User: The target is a eukaryotic UBC core domain-containing protein: MILPWDGGTFKLTLQFTEDYPNKPPTVRFVSRMFHPNIYADGSICLDILQNQWSPIYDVAAILTSIQSLLCDPNPNSPANSEAARMFSENKREYNRRVREIVEQSWTAD

The starting binder is this nanobody: QLQLVESGGGLVQAGGSMRLSCAASRNIDVYEMGWHRQAPGKQRELVAKIFLDSALYADSVKGRFTISRDNTKNTVYLQMNSLKVEDTAVYYCAARKLSTGEEYWGQGTQVTVSS

Modelled complex:
Amino acid sequence: MILPWDGGTFKLTLQFTEDYPNKPPTVRFVSRMFHPNIYADGSICLDILQNQWSPIYDVAAILTSIQSLLCDPNPNSPANSEAARMFSENKREYNRRVREIVEQSWTAD
Amino acid sequence: QLQLVESGGGLVQAGGSMRLSCAASRNIDVYEMGWHRQAPGKQRELVAKIFLDSALYADSVKGRFTISRDNTKNTVYLQMNSLKVEDTAVYYCAARKLSTGEEYWGQGTQVTVSS
């Protein structure tokens, strides 16, 4: 599988509370993203970070799930309507936009 | 499509042991794998689940059952020890892709514990 995200370097923050691991951490992209399930403010529409959390999920589980989400967007959790529409209706243009984001990641603050 | 095939069920005496296997048709690294069971007249219940190296068990099976996975064989196991008549059920293998919530289920394997 050739992934348009390949080669990118993206920064996230994870903020844990005293209730971890009973409650999920807050996870947010700092890097600019263009993805159907990632909001403009960097927050992620991913149910394991919300109502499908389990105490057995650690940082590795969270990151693995996010990586999987990048490769396979969830049509049932749209957070960026332009990205979602483009992914479903014009994959070539979607991949082009993602490649621009990947290139921007190389020069990010 | 992920396909799941359970095996290893059958008849066992109370106090005995049995190991169930669940073979997946493709790589399961990004899936939460689990075993559920449904006894006659009851609702299906979670028995155990595993993601990466961490597992969760139903209270009724803690200390007796162990879920494990073999990444090289795309296979998940349920080791069942100290079996009780109450463990009699159809056992189902399930997979859930955590990023999307997509679920896949096997056809089930019967486990019968006789006293």

Where do they meet?

Advisor: The site is largely helical, running from target Cys45 to Ser77. With each chain numbered sequentially, rather than by an antibody scheme, the binder's CDR1 reaches target Tyr57 and Ser68, and CDR2 covers Ile56, Tyr57, Ala60 and Ala61. CDR3 spans from target Asp47 and Ile48 across to Asp72 and Asn74. All structures and binding outcomes here are computed, not measured in a lab.

User: Suppose I introduce V30T and L98F. What happens to binding?

Advisor: Binding is predicted to decrease, so the starting design remains the reference, meaning the best so far. Binder Val30 rests against target Ser68, which the more polar threonine only grazes. Phe98 keeps leucine's contacts with target Ile48 and Tyr57 and adds Ser65, but binder Ser99 trades its hydrogen bond to target Ser68 for one to the Asp72 backbone. Loosening around Ser68 may explain the loss, though neither change can be singled out.

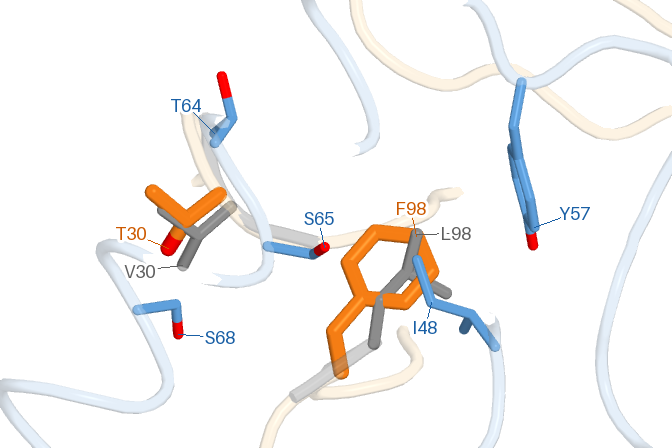
V30T and L98F near target Ile48, Tyr57 and Ser68, with old side chains gray, new ones orange and target residues blue. The close-ups each come from a single predicted structure, whose polar contacts are dashed; the text follows the consensus of the predictions, so the two can differ.

User: Could you check whether S54A with L56E gives the target a stronger partner than the reference?

Advisor: No, a far weaker one is predicted. Binder Ser54 and Leu56 both lie against target Ile56, and the variant has no reliable placement. A charged glutamate probably suits that hydrophobic side chain poorly, although losing the serine hydroxyl may matter too.

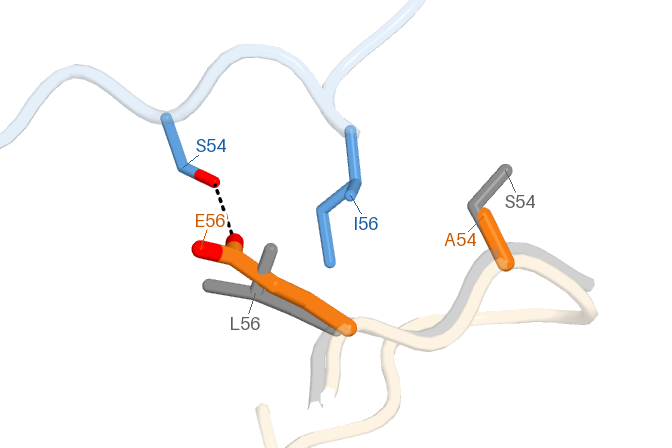
S54A and L56E beside target Ser54 and Ile56.

User: Does L98S with S99L make this a weaker binder?

Advisor: Yes, much weaker in the prediction. Binder Leu98 sits on target Ile48 and Tyr57, while binder Ser99 hydrogen-bonds to target Ser68. Swapping them removes both a hydrophobic contact and a well-placed hydroxyl, a plausible cause, but the new contacts are too uncertain to read.

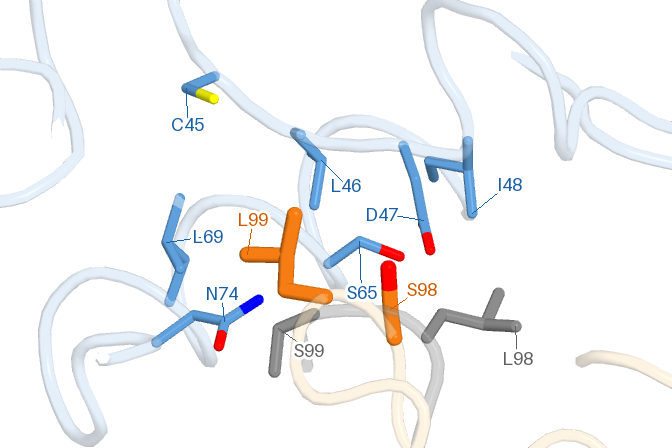
L98S and S99L laid onto the reference pose, near target Ile48, Ser65 and Leu69.

User: What happens if I introduce K49R and L98F?

Advisor: Predicted binding decreases. In the reference, binder Lys49 leans on target Ile56, and binder Leu98 on target Ile48 and Tyr57. The replacements keep the charge and the hydrophobicity, respectively, but add bulk. Fit may be the problem, though there is no dependable pose to show it.

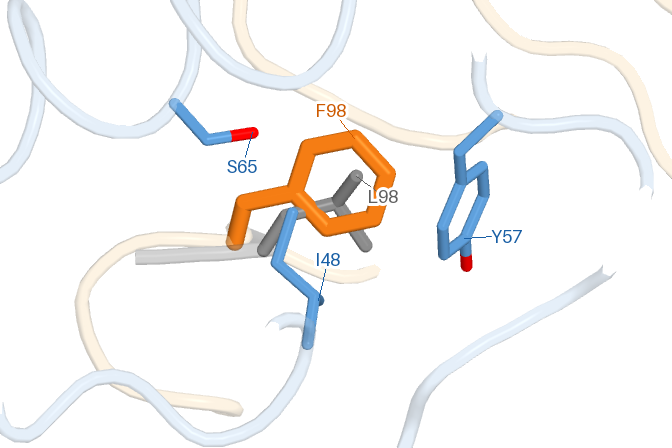
L98F with target Ile48, Tyr57 and Ser65.

User: Would K49H with L56V give the target a stronger partner?

Advisor: No, the expected partner is far weaker. Both changes shorten binder side chains that touch target Ile56. They may leave it poorly covered, but the variant cannot be placed with confidence.

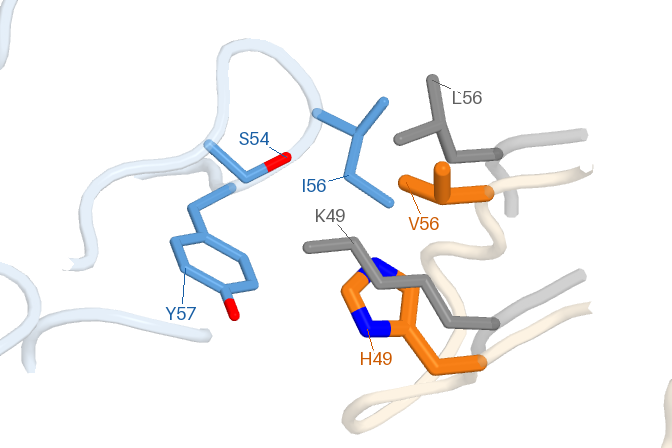
K49H and L56V around target Ser54, Ile56 and Tyr57.

User: Does K49F alone weaken the binder?

Advisor: Yes, predicted binding is far weaker, with no trustworthy pose. Although binder Lys49 touches the hydrophobic target Ile56, a more hydrophobic residue does not help. The position may need lysine's slim, flexible chain or its charged tip.

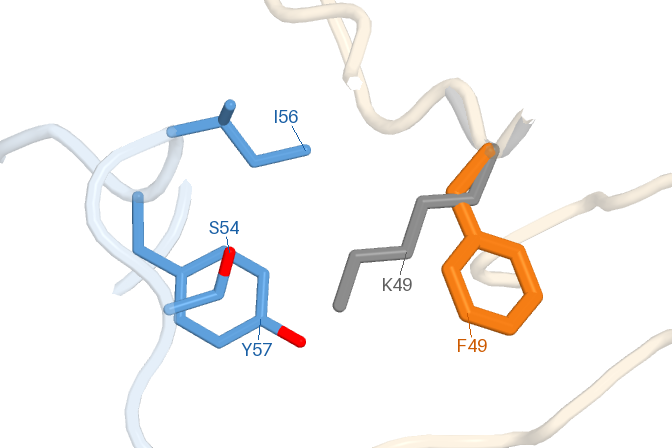
K49F laid onto the reference pose, beside target Ser54, Ile56 and Tyr57.

User: Say I combine F51L and L98F. How does binding respond?

Advisor: Computed binding falls sharply. Binder Phe51 lies against target Tyr57 and Ala61, and binder Leu98 meets the same tyrosine. Exchanging ring and branched chain could disturb the packing around it, though the variant's arrangement is unresolved.

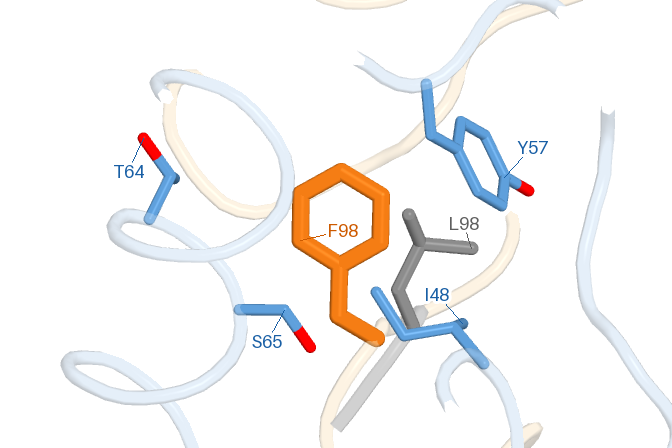
L98F among target Ile48, Tyr57, Thr64 and Ser65.

User: Could S54M with L98Y make a stronger partner than the reference?

Advisor: No, a much weaker one is predicted. Binder Ser54, on target Ile56, becomes a long nonpolar residue, while binder Leu98, on target Ile48 and Tyr57, becomes a large ring. Either might crowd the interface, but no credible pose emerges to settle it.

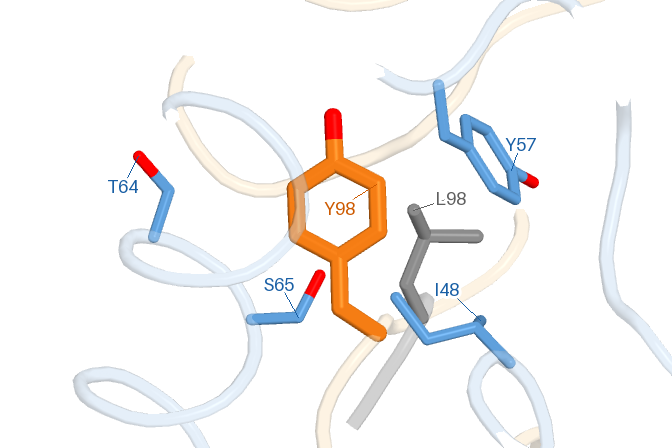
L98Y near target Ile48, Tyr57, Thr64 and Ser65.

User: Do V30Y and L56W make the binder weaker?

Advisor: No, it is predicted to be stronger, and both changes enter the reference. Tyr30 keeps valine's contact with target Ser68 and also reaches Thr64. Trp56 covers target Ile56 as leucine does, but with a broader surface. Binder Ser54 gains a hydrogen bond to the target Ile56 backbone, while binder Leu98 shifts from target Ile48 and Tyr57 to Ser65. Fuller packing may explain the gain, which belongs to the pair.

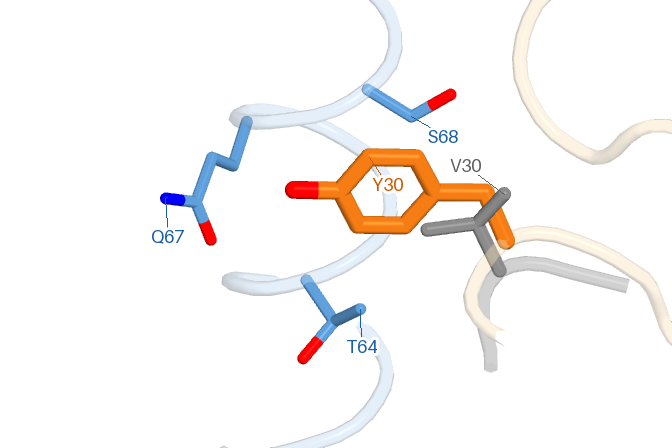
V30Y beside target Thr64, Gln67 and Ser68.

User: If I now introduce E32L, what happens?

Advisor: Modelled binding drops steeply. Binder Glu32 both touches target Tyr57 and hydrogen-bonds to it, whereas leucine only brushes Ile56 and Tyr57. Binder Leu52 also loses target Ala61. The tyrosine seems to need a polar partner here, a role leucine's side chain cannot fill.

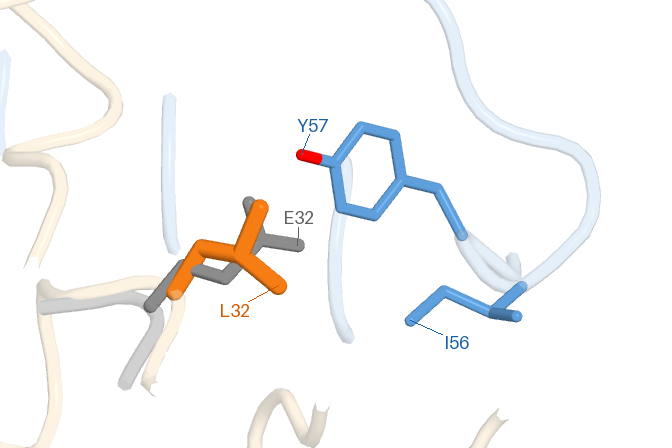
E32L next to target Ile56 and Tyr57.

User: Can you check whether Y30L gives a stronger partner?

Advisor: No, a weaker one is expected. Binder Tyr30 spans target Thr64 and Ser68, while leucine scarcely reaches Thr64. Losing that hold on the helix is the likely cost in this reference.

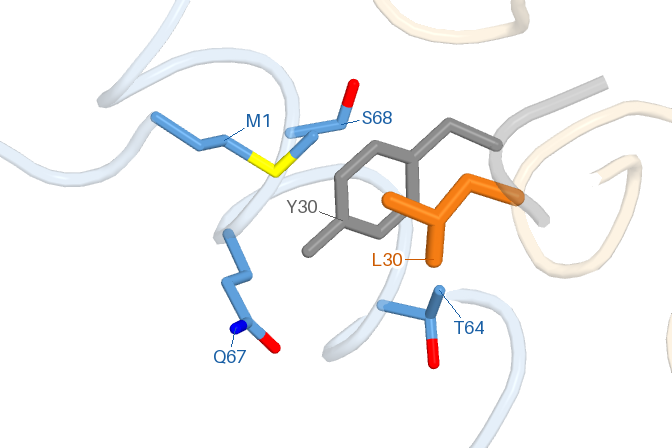
Y30L with target Thr64, Gln67 and Ser68.

User: Does S54N make it a weaker binder?

Advisor: No, a stronger one by prediction, so Asn54 joins the reference. Like serine, it lies against target Ile56 and hydrogen-bonds to its backbone. The longer amide side chain also bonds to target Asp58, which probably accounts for the improvement.

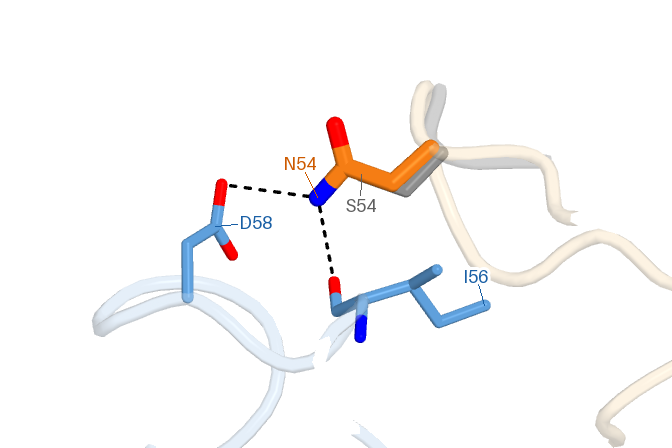
S54N beside target Ile56 and Asp58.

User: What does introducing T100F do to binding?

Advisor: Predicted binding increases, and Phe100 is carried forward. Binder Thr100 touches only target Asn74. The ring keeps that contact and adds Cys45, Leu46, Asp47, Leu69 and Ser77, while its backbone hydrogen-bonds to Asp47. It appears to fill a partly hydrophobic hollow too large for threonine. Binder Arg96 and the Leu98 backbone also gain hydrogen bonds to target Tyr57 and Ser65, respectively, although some contacts go, including binder Tyr30's with target Ser68.

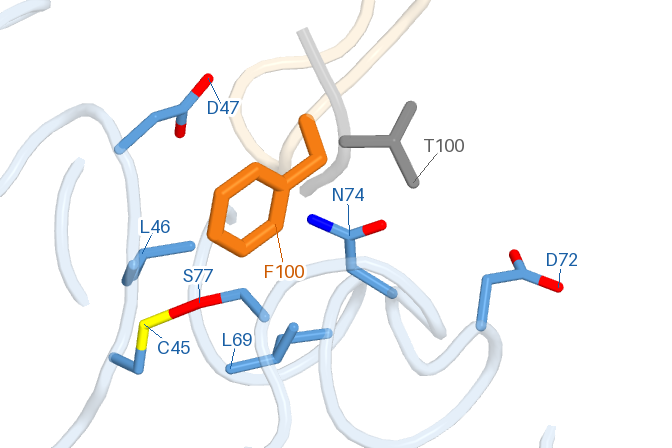
T100F among target Cys45, Leu46, Asp47, Leu69, Asn74 and Ser77.

User: Does F51L on its own give a stronger partner than this reference?

Advisor: No, a far weaker one is computed. Binder Phe51 now rests on target Ala61 and Thr64; leucine keeps Ala61 but meets Tyr57 instead of Thr64. Binder Asn54 stops packing against target Ile56, and binder Ser99 moves its hydrogen bond from the target Leu69 backbone to Ser68. Even a new salt bridge from binder Lys97 to target Asp72 does not compensate, suggesting that the ring helps seat both loops.

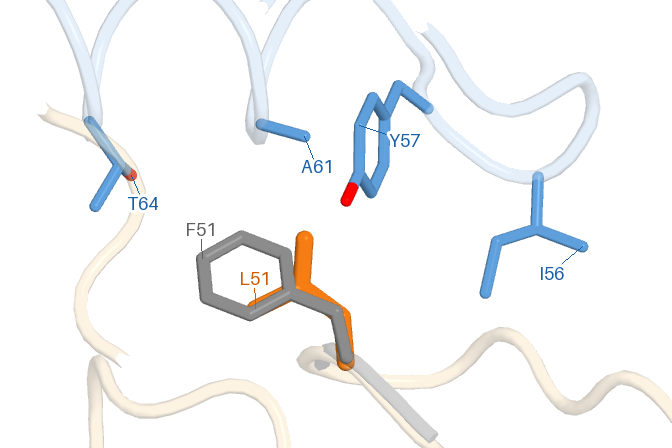
F51L near target Ile56, Tyr57, Ala61 and Thr64.

User: Is the binder weaker with F51K and S99A?

Advisor: Yes, far weaker in the prediction, with no reliable pose. Lysine brings a charge where binder Phe51 covers target Ala61 and Thr64. Alanine removes the binder Ser99 hydroxyl that bonds to the target Leu69 backbone. Either could be responsible.

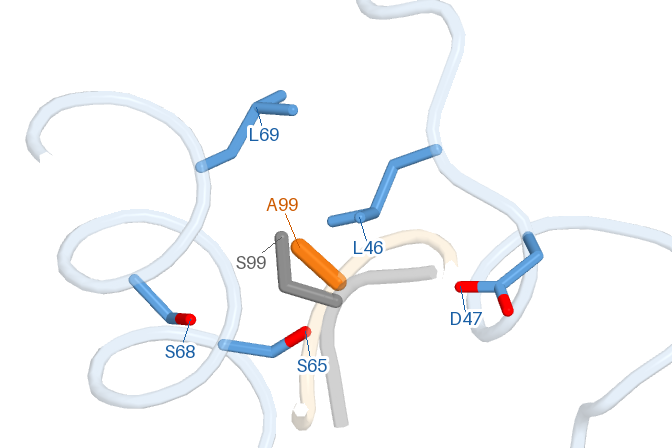
S99A beside target Ser65, Ser68 and Leu69.

User: Suppose I restore valine with Y30V. What happens?

Advisor: Predicted binding stays about the same, and the reference keeps Tyr30. Both residues touch target Thr64. Binder Leu52 regains target Ala61, while binder Ser99 loses its bond to the target Leu69 backbone. With target Ser68 already out of the tyrosine's reach, the ring may now offer little over valine.

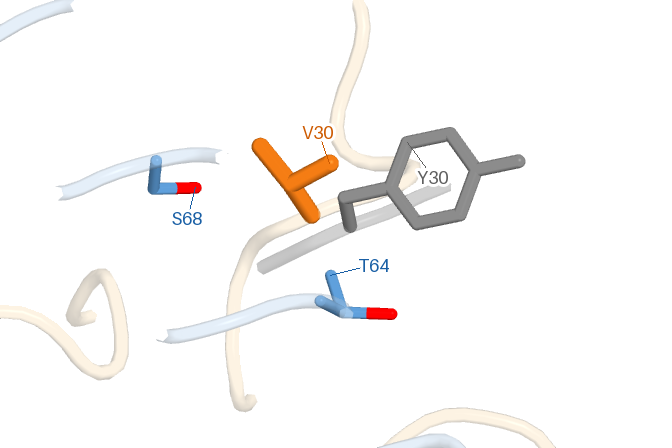
Y30V with target Thr64 and Ser68.

User: Would L98D give the target a stronger partner?

Advisor: No, a much weaker one is predicted. Binder Leu98 nestles among target Ile48, Tyr57 and Ser65, with a backbone hydrogen bond to Ser65. The variant's contacts are uncertain, but burying a carboxylate in that largely nonpolar spot, near target Asp47, is probably costly.

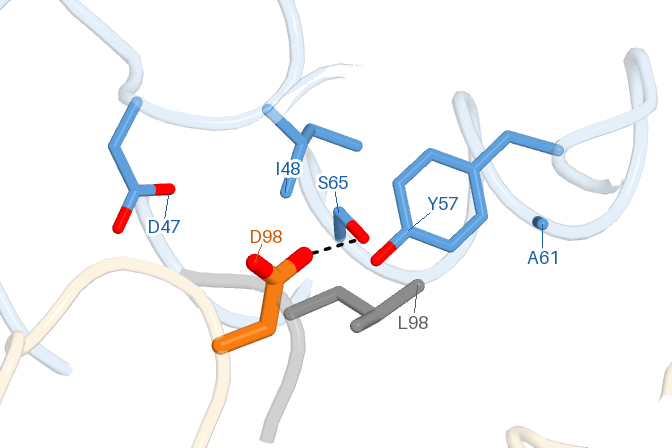
L98D among target Asp47, Ile48, Tyr57 and Ser65.

User: Does Y30N with L98K weaken the binder?

Advisor: Yes, expected binding is far weaker, and the variant has no convincing placement. Asparagine offers target Thr64 less nonpolar surface than binder Tyr30, and lysine puts a charge where binder Leu98 meets target Ile48 and Tyr57. That fits a preference for leucine at 98, although the two effects cannot be separated.

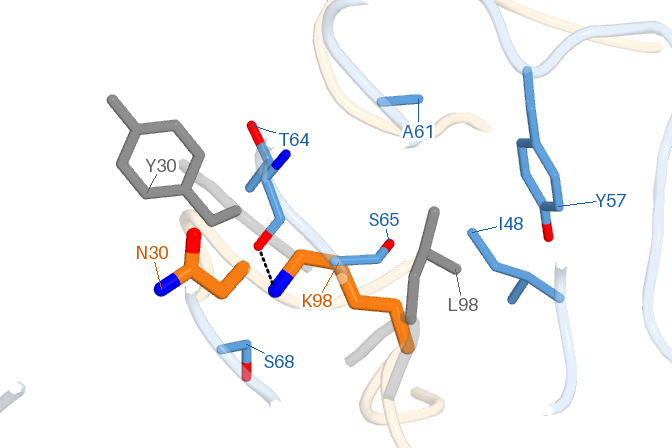
Y30N and L98K near target Ile48, Tyr57, Thr64 and Ser65.

User: Which design comes out best overall?

Advisor: The one carrying V30Y, S54N, L56W and T100F: QLQLVESGGGLVQAGGSMRLSCAASRNIDYYEMGWHRQAPGKQRELVAKIFLDNAWYADSVKGRFTISRDNTKNTVYLQMNSLKVEDTAVYYCAARKLSFGEEYWGQGTQVTVSS

It is predicted to bind far better than the starting design, with moderate confidence in the modelled interface.

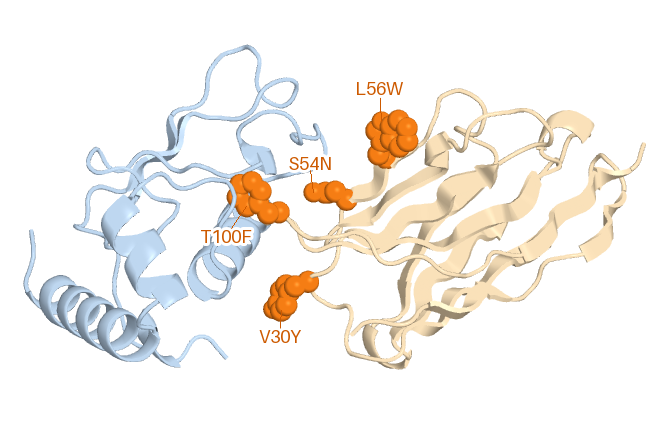
The whole final complex, with the target pale blue, the binder pale orange and the side chains that differ from the start as orange spheres.

User: What does this target want from a binder?

Advisor: The predictions favor well-fitted hydrophobic side chains at the core. Binder Phe51 covers target Ala61 and Thr64, binder Leu98 meets target Ile48 and Tyr57, and binder Phe100 lies by target Leu46 and Leu69. Around target Ile56, they favor binder Lys49 and a large nonpolar residue at 56, though tryptophan's benefit appears only together with V30Y.

They also favor specific hydrogen bonds, from binder Glu32 to target Tyr57, and from binder Asn54 to target Asp58 and the Ile56 backbone. Binder position 30 takes tyrosine or valine about equally in the final design.

The changes to avoid in the binder are leucine at 32 or 51, phenylalanine at 49 and aspartate at 98. Every other replacement tried at 98, and glutamate or valine at 56, also accompanies weaker predicted binding, but always alongside a second change.